# Side-chain changes in a minibinder for a head-to-tail stopper

The target is the head-to-tail stopper from Bacillota.

Target sequence: MFGNPYAERKALEATYEDTAVISRPQGVKGPDGFTRTQDVPVYTGIICALSAGSDNSRQTDAQQSLEYDRKLFVQPDKEVRPGDTVTVSRFGRFQLPSPSVQTFEAVGEPLLYQTHREVFLKAVSLA

Starting binder sequence: ELPNGRPNRAERRLLERALRESIAIRAYLIAVARRSRDRGHRAFIIEQIGVVARRIRALRRALA

Backbone model:
Amino acid sequence: MFGNPYAERKALEATYEDTAVISRPQGVKGPDGFTRTQDVPVYTGIICALSAGSDNSRQTDAQQSLEYDRKLFVQPDKEVRPGDTVTVSRFGRFQLPSPSVQTFEAVGEPLLYQTHREVFLKAVSLA
Amino acid sequence: ELPNGRPNRAERRLLERALRESIAIRAYLIAVARRSRDRGHRAFIIEQIGVVARRIRALRRALA
């Protein structure tokens, strides 16, 4: 009769095939007592789906006037923030040999739905 | 991990379970899509229905 939000989130998550690590800059006190900014994992091994990439077509979210390359779909409780580093292991949920890893930066404000959260991603250039 | 050849009995049981679960997931997501009032939300759910539909077809081929 009524939808079960937990069951809906689980059913949708069962379609996800990727995993990700979400990292963000934080002040970390080292063994020498000094605090330094480090990129610290805030979520590890989260189950997600990375949108299919087109052949380099840019995409735009009109409400935010935001350019992005891909979207990341995660459970609603994953609080990804703009500026986070998102490292996606393609098909990581299945732990296949020779995993494909792609790194992105989260940009703009995520969209929150009852069943999932959408995070806009830009590809990170190699430094 | 999924064999290119025919599954053994243990593999067949796993595939049959995955098929039943995928059919149930697809049915549930269709219900979610029908109730969704947000166009972006509904479009995403429909995409994931497609993902699970492709999974169902692959499982049926492996079990044939």
């Amino acid at each position: 009769m009524f939808g079960n939000p937990y069951a809906e989130r689980k059913a949708l998550e069962a379609t996800y095939e990727d995993t990700a690590v979400i990292s963000r800059p934080q002040g970390v006190k080292g063994p020498d007592g000094f605090t330094r900014t480090q990129d610290v994992p805030v979520y590890t091994g989260i189950i997600c789906a990375l949108s299919a990439g087109s052949d380099n077509s840019r995409q735009t979210d009109a409400q935010q006037s935001l350019e992005y390359d891909r979207k990341l779909f995660v459970q609603p409780d994953k609080e990804v923030r703009p500026g986070d580093t998102v490292t996606v292991s393609r098909f990581g949920r299945f732990q296949l040999p020779s995993p494909s890893v792609q790194t992105f930066e989260a940009v703009g404000e995520p969209l929150l739905y009852q069943t999932h959260r959408e995070v806009f991603l830009k590809a990170v250039s190699l430094a | 991990e999924l064999p290119n050849g025919r599954p053994n009995r243990a593999e067949r049981r796993l595939l049959e379970r995955a098929l039943r679960e995928s059919i149930a997931i697809r049915a549930y997501l269709i219900a979610v899509a029908r109730r969704s009032r947000d166009r972006g939300h509904r479009a995403f759910i429909i995409e994931q229905i497609g993902v699970v539909a492709r999974r169902i077809r692959a499982l049926r081929r492996a079990l044939a």

Every structure and binding outcome here is computed, and none is measured.

Design 1. What L29→D does to predicted binding is reduce it relative to the template, meaning the best design so far, here the starting binder. On the binder's first helix, L29 rests against target A11 and L12. With aspartate, the binder cannot be placed reliably, probably because a charge is costly to bury against these nonpolar residues.

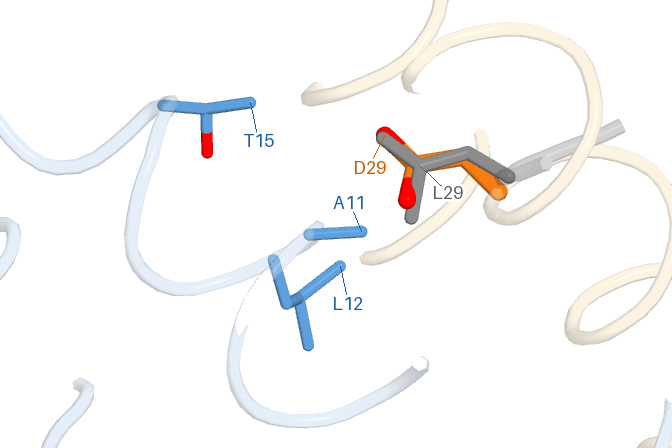
L29→D, with the old side chain in gray, the new one in orange, and target A11, L12 and T15 in blue. These views use one predicted model apiece and draw its polar contacts as dashes; the discussion ignores those that don't recur across predictions.

Design 2. Consider R55→Q, on the binder's second helix: predicted affinity is lower than the template's. Arginine forms a hydrogen bond to the backbone of target A14 and a salt bridge with target E17. Glutamine is shorter and cannot supply the charge, which may explain why the modelled complex becomes uncertain.

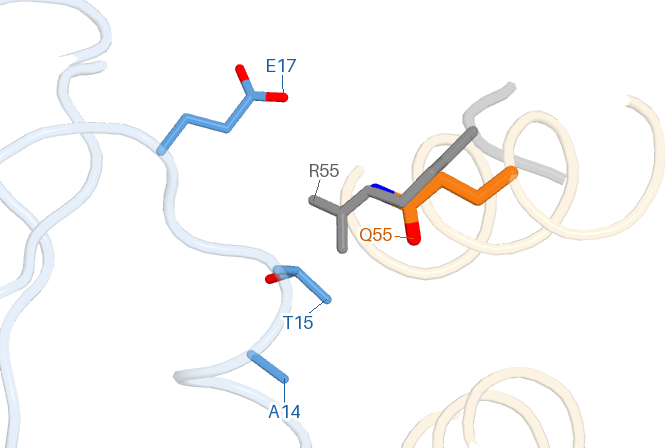
R55→Q beside target A14, T15 and E17.

Design 3. In the predictions, L29→E appears to compromise binding. Leucine's contact with target A11 and L12 gives way to an ill-defined binding mode. Glutamate reaches farther than aspartate, but presumably brings the same unwelcome charge to this patch.

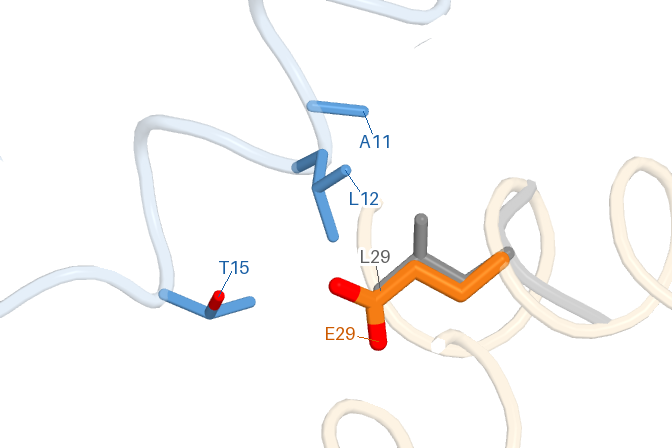
L29→E laid onto the template's pose, with target A11, L12 and T15.

Design 4. The effect of R55→L is to reduce predicted binding. Leucine can reproduce neither arginine's hydrogen bond to target A14 nor its salt bridge with E17, and no dependable complex emerges. Together with the glutamine result, this suggests that the site favors a long, positive side chain.

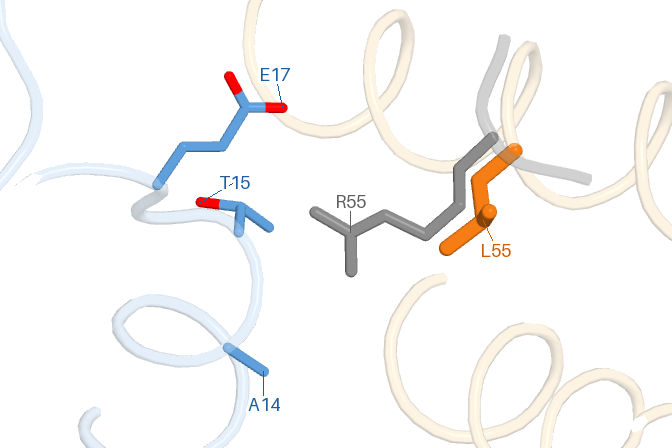
R55→L beside target A14, T15 and E17.

Design 5. Consider L29→Q. Relative to the template, computed affinity is lowered. With a neutral amide replacing the leucine that meets target A11 and L12, the binder's placement is again doubtful. The difficulty at this position therefore seems to extend beyond charge to polarity in general.

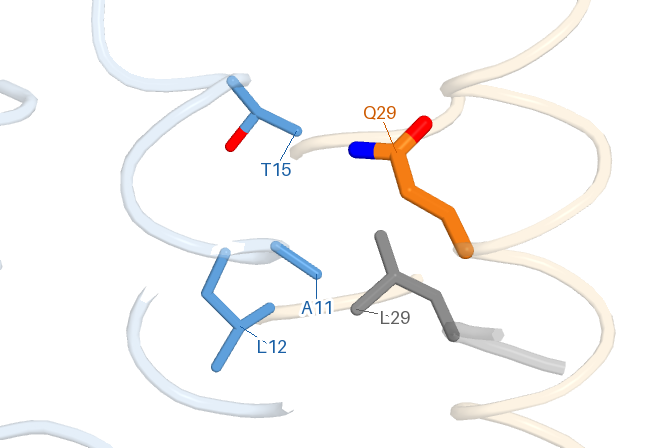
L29→Q near target A11, L12 and T15.

Design 6. As modelled, E1→S appears to boost binding. Neither glutamate nor serine keeps a steady contact with the target from the binder's N-terminal loop. Elsewhere, binder R35 gains contact with target F2, but the contacts do not show why a change at the terminus should help. This design becomes the template.

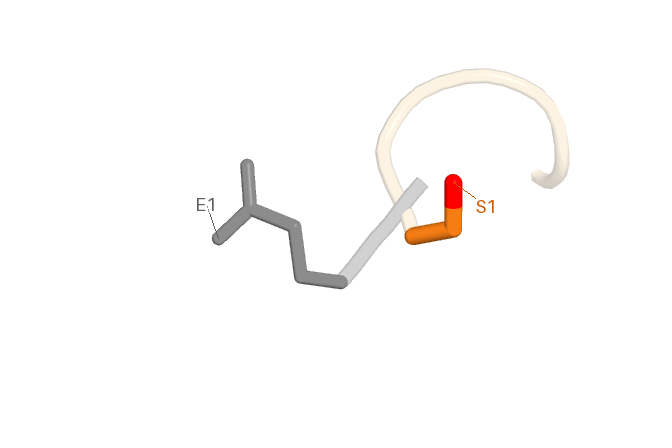
E1→S, with no target residue close enough to be drawn.

Design 7. What Q48→W does to predicted binding is reduce it. On the second helix, glutamine lies against target L12 and T15 and hydrogen bonds to T15. Tryptophan also reaches target Y16, A49 and F73 but gives up that bond, while binder L29, R35 and F44 lose touch with target A11, F2 and Y16, respectively. The large ring may win its contacts at the expense of the overall fit.

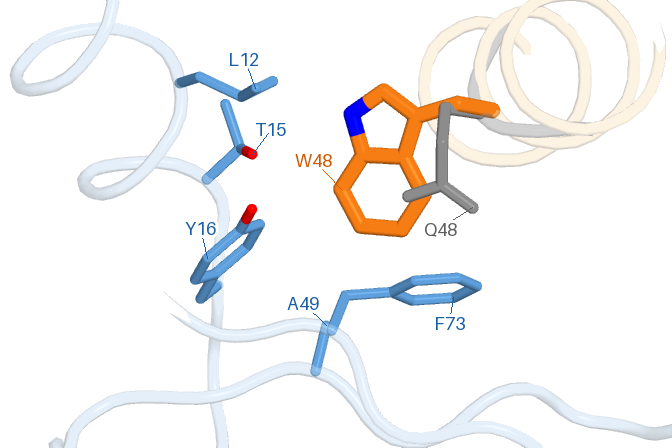
Q48→W with the old binder laid onto the new pose, showing target L12, T15, Y16, A49 and F73.

Design 8. Consider H41→Y, on the second helix: predicted affinity is greatly raised. Histidine touches target Y113 and hydrogen bonds to T115. Tyrosine sits against target Y113, T115 and H116 and hydrogen bonds to E8 and T115, so its longer reach may help span these parts of the surface. Binder E47 gains a hydrogen bond to the backbone of target A52 and contact with F73, and binder V52 meets target T15. Although binder L29 and R35 part from target A11 and F2, this design is the new template.

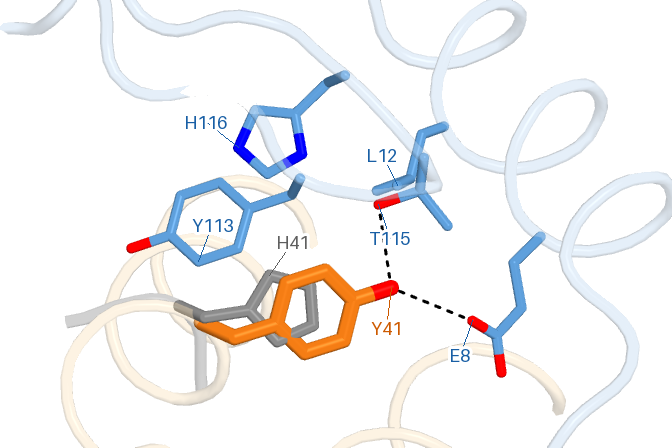
H41→Y among target E8, L12, Y113, T115 and H116.

Design 9. In the predictions, E47→K appears to compromise binding severely. The second-helix glutamate hydrogen bonds to the backbone of target A52 and leans on F73, whereas lysine only grazes F73. A likely reason is that the backbone site calls for a hydrogen bond acceptor, which the lysine side chain lacks.

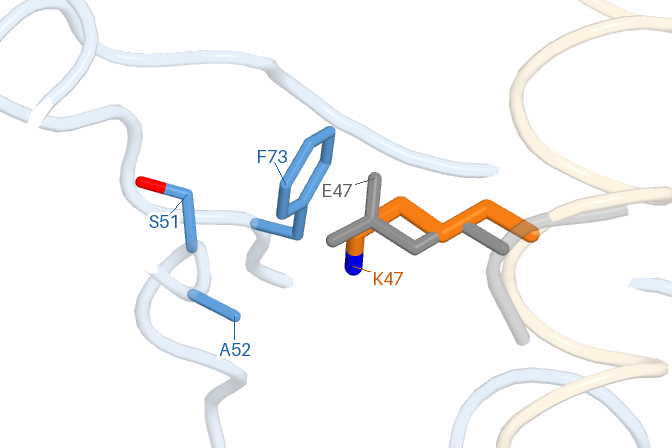
E47→K beside target S51, A52 and F73.

Design 10. The effect of V51→L is to reduce predicted binding sharply. Valine, on the second helix, sits against target E17, and with leucine the arrangement of the complex is uncertain. Both residues are nonpolar, so size or shape is the probable cause.

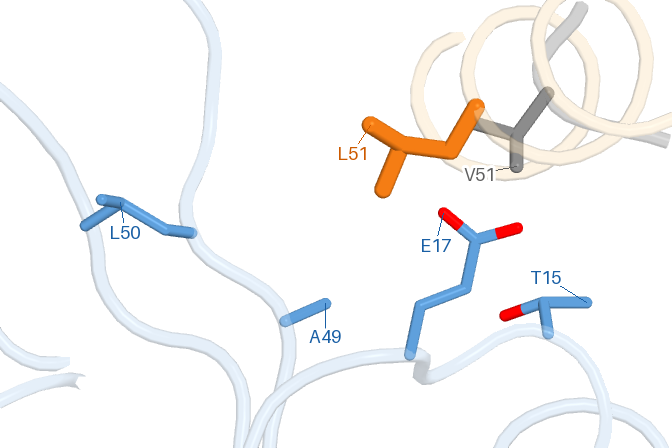
V51→L near target T15, E17, A49 and L50.

Design 11. Consider F44→Y, also on the second helix. Computed affinity falls far below the template's. Phenylalanine nestles among target L12, Y16, F73 and H116, but the tyrosine variant finds no convincing placement. This largely nonpolar pocket may have neither room nor a suitable partner for the added hydroxyl.

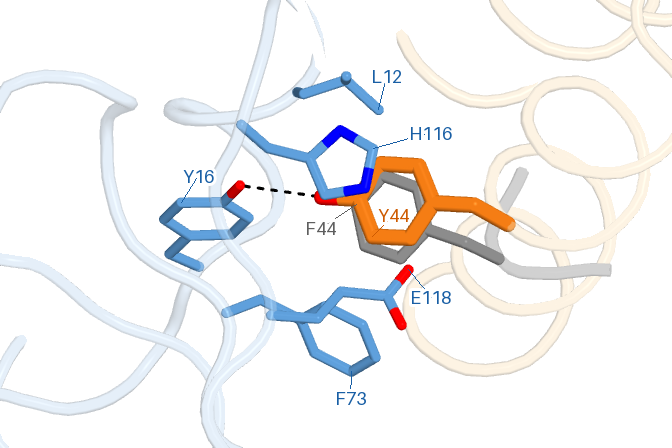
F44→Y among target L12, Y16, F73, H116 and E118.

Design 12. As modelled, Y28→R appears to weaken binding greatly. From the first helix, tyrosine covers target A7, E8 and A11, whereas arginine keeps only A7 and E8. Binder I25 and V51 pick up target A11 and T15, but binder Y41 loses its hydrogen bond to target E8, and binder E47 lets go of target A52 and F73. The flat ring may help seat both helices.

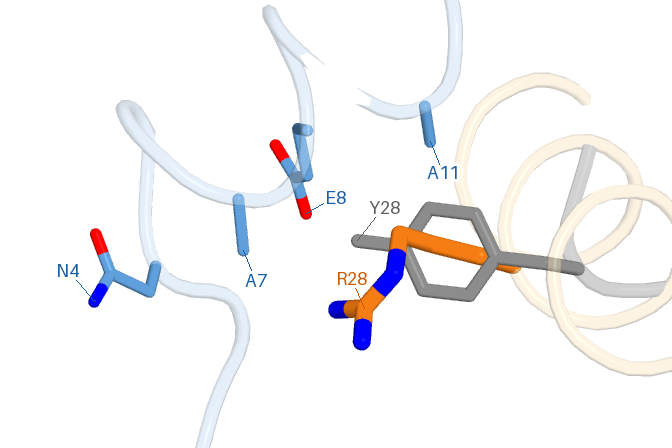
Y28→R beside target N4, A7, E8 and A11.

Design 13. What F44→W does to predicted binding is reduce it greatly. Phenylalanine's fit against target L12, Y16, F73 and H116 is replaced by an unreliable model of the complex. As with tyrosine, the result suggests that the pocket tolerates extra bulk poorly.

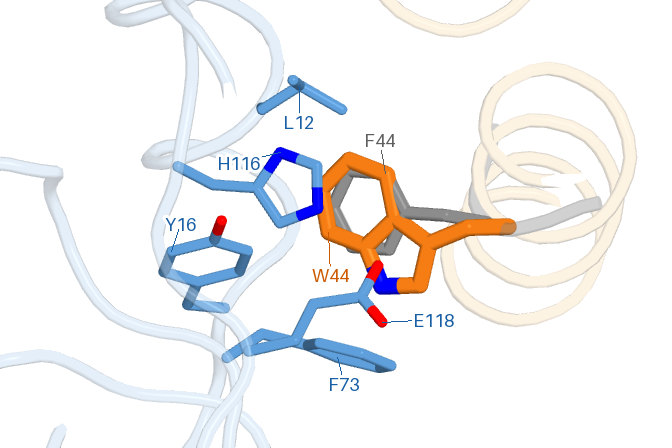
F44→W laid onto the template's pose, with target L12, Y16, F73, H116 and E118.

Design 14. Consider F44→M. Relative to the template, predicted affinity is raised. Methionine retains the contacts with target L12, Y16, F73 and H116, while binder E47 adds a hydrogen bond to target S51 and binder Q48 reaches target F73. A slimmer, flexible side chain plausibly fills the pocket while letting its neighbors settle closer. The change is carried forward.

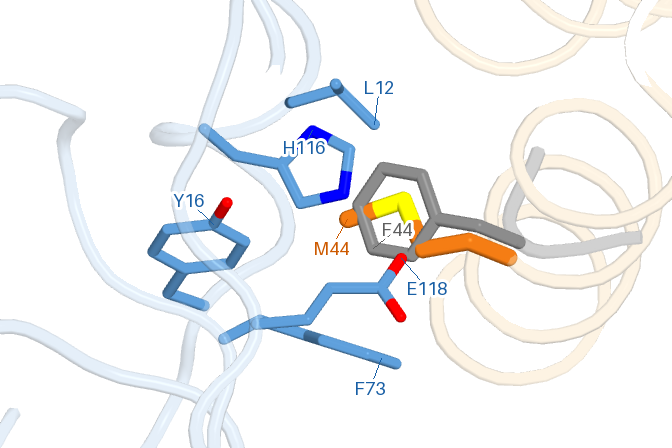
F44→M among target L12, Y16, F73, H116 and E118.

Design 15. In the predictions, I45→V appears to boost binding. On the second helix, isoleucine presses against target L12, which valine merely brushes. Meanwhile binder L29 regains target A11, and binder Y41 now meets target L12. Trimming the side chain may make room for these contacts, and valine joins the template.

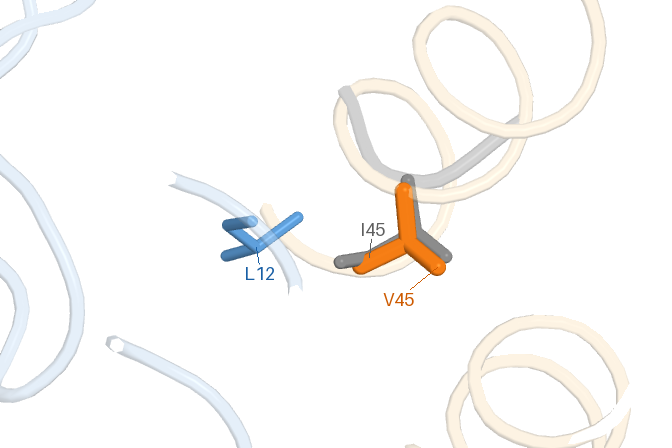
I45→V beside target L12.

Design 16. The effect of M44→W is a steep reduction in predicted binding. Tryptophan keeps methionine's contacts with target Y16 and F73 but loses L12 and H116. Binder L29, Y41 and E47 also lose their packing against target A11, Y113 and S51, respectively, as though the ring props the interface open.

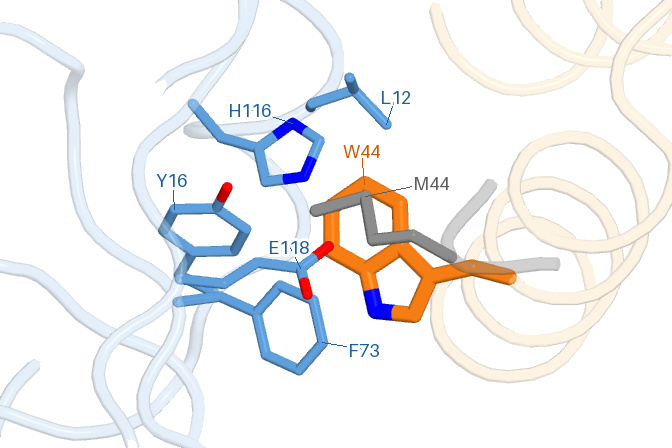
M44→W among target L12, Y16, F73, H116 and E118.

Design 17. Consider Y41→H. Predicted affinity is essentially neither raised nor lowered. Histidine keeps target Y113 and hydrogen bonds to T115, giving up tyrosine's hydrogen bond to target E8 and its contacts with L12 and H116. The contacts do not explain the contrast with design 8, though tyrosine may matter less once binder M44 and V45 are present. The template keeps Y41.

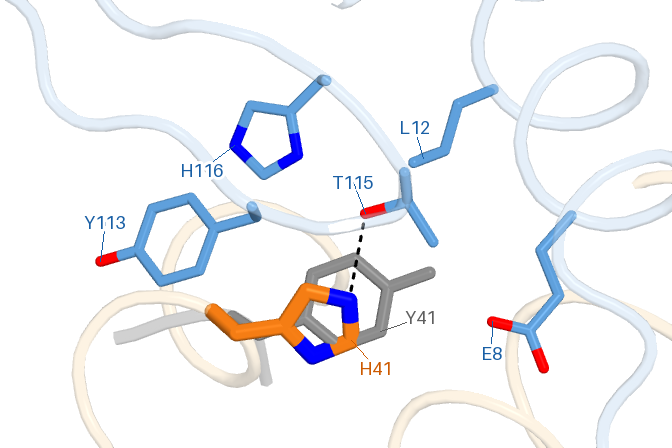
Y41→H among target E8, L12, Y113, T115 and H116.

The best design of the series is design 15, which carries E1→S/H41→Y/F44→M/I45→V. It is predicted to bind far better than the starting binder, and its interface is modelled with confidence.

Final binder sequence: SLPNGRPNRAERRLLERALRESIAIRAYLIAVARRSRDRGYRAMVIEQIGVVARRIRALRRALA

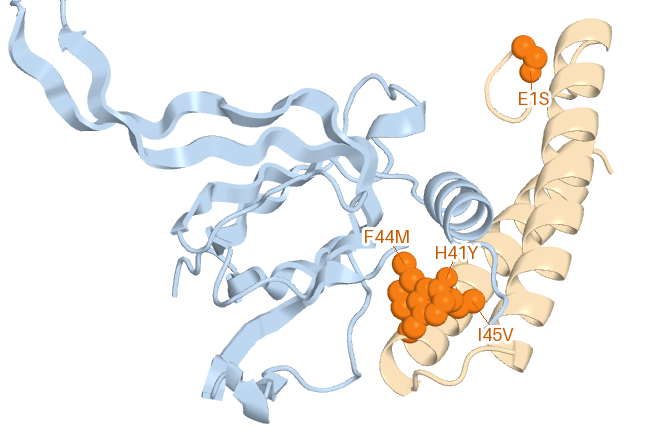
The whole final complex, with the target in pale blue, the binder in pale orange, and side chains that differ from the start as orange spheres.

The predictions favor a binder with a closely fitted nonpolar center around target A11 and L12. On the first helix, this means an aromatic ring at position 28 over target A7, E8 and A11, and a nonpolar residue such as leucine at 29. On the second, flexible methionine at 44 is preferred for the pocket of target L12, Y16, F73 and H116, with compact valines at 45 and 51. Tyrosine at binder position 41 suits the surface around target Y113 and T115, although histidine does about as well alongside binder M44 and V45.

Around that center, the predictions favor specific polar partners: glutamate at binder position 47 for target S51 and the A52 backbone, glutamine at 48 for target T15, and arginine at 55 for target E17 and the nearby backbone. They disfavor acidic or polar residues at binder position 29, arginine at 28, lysine at 47, loss of the arginine at 55, and added bulk at 44, 48 or 51.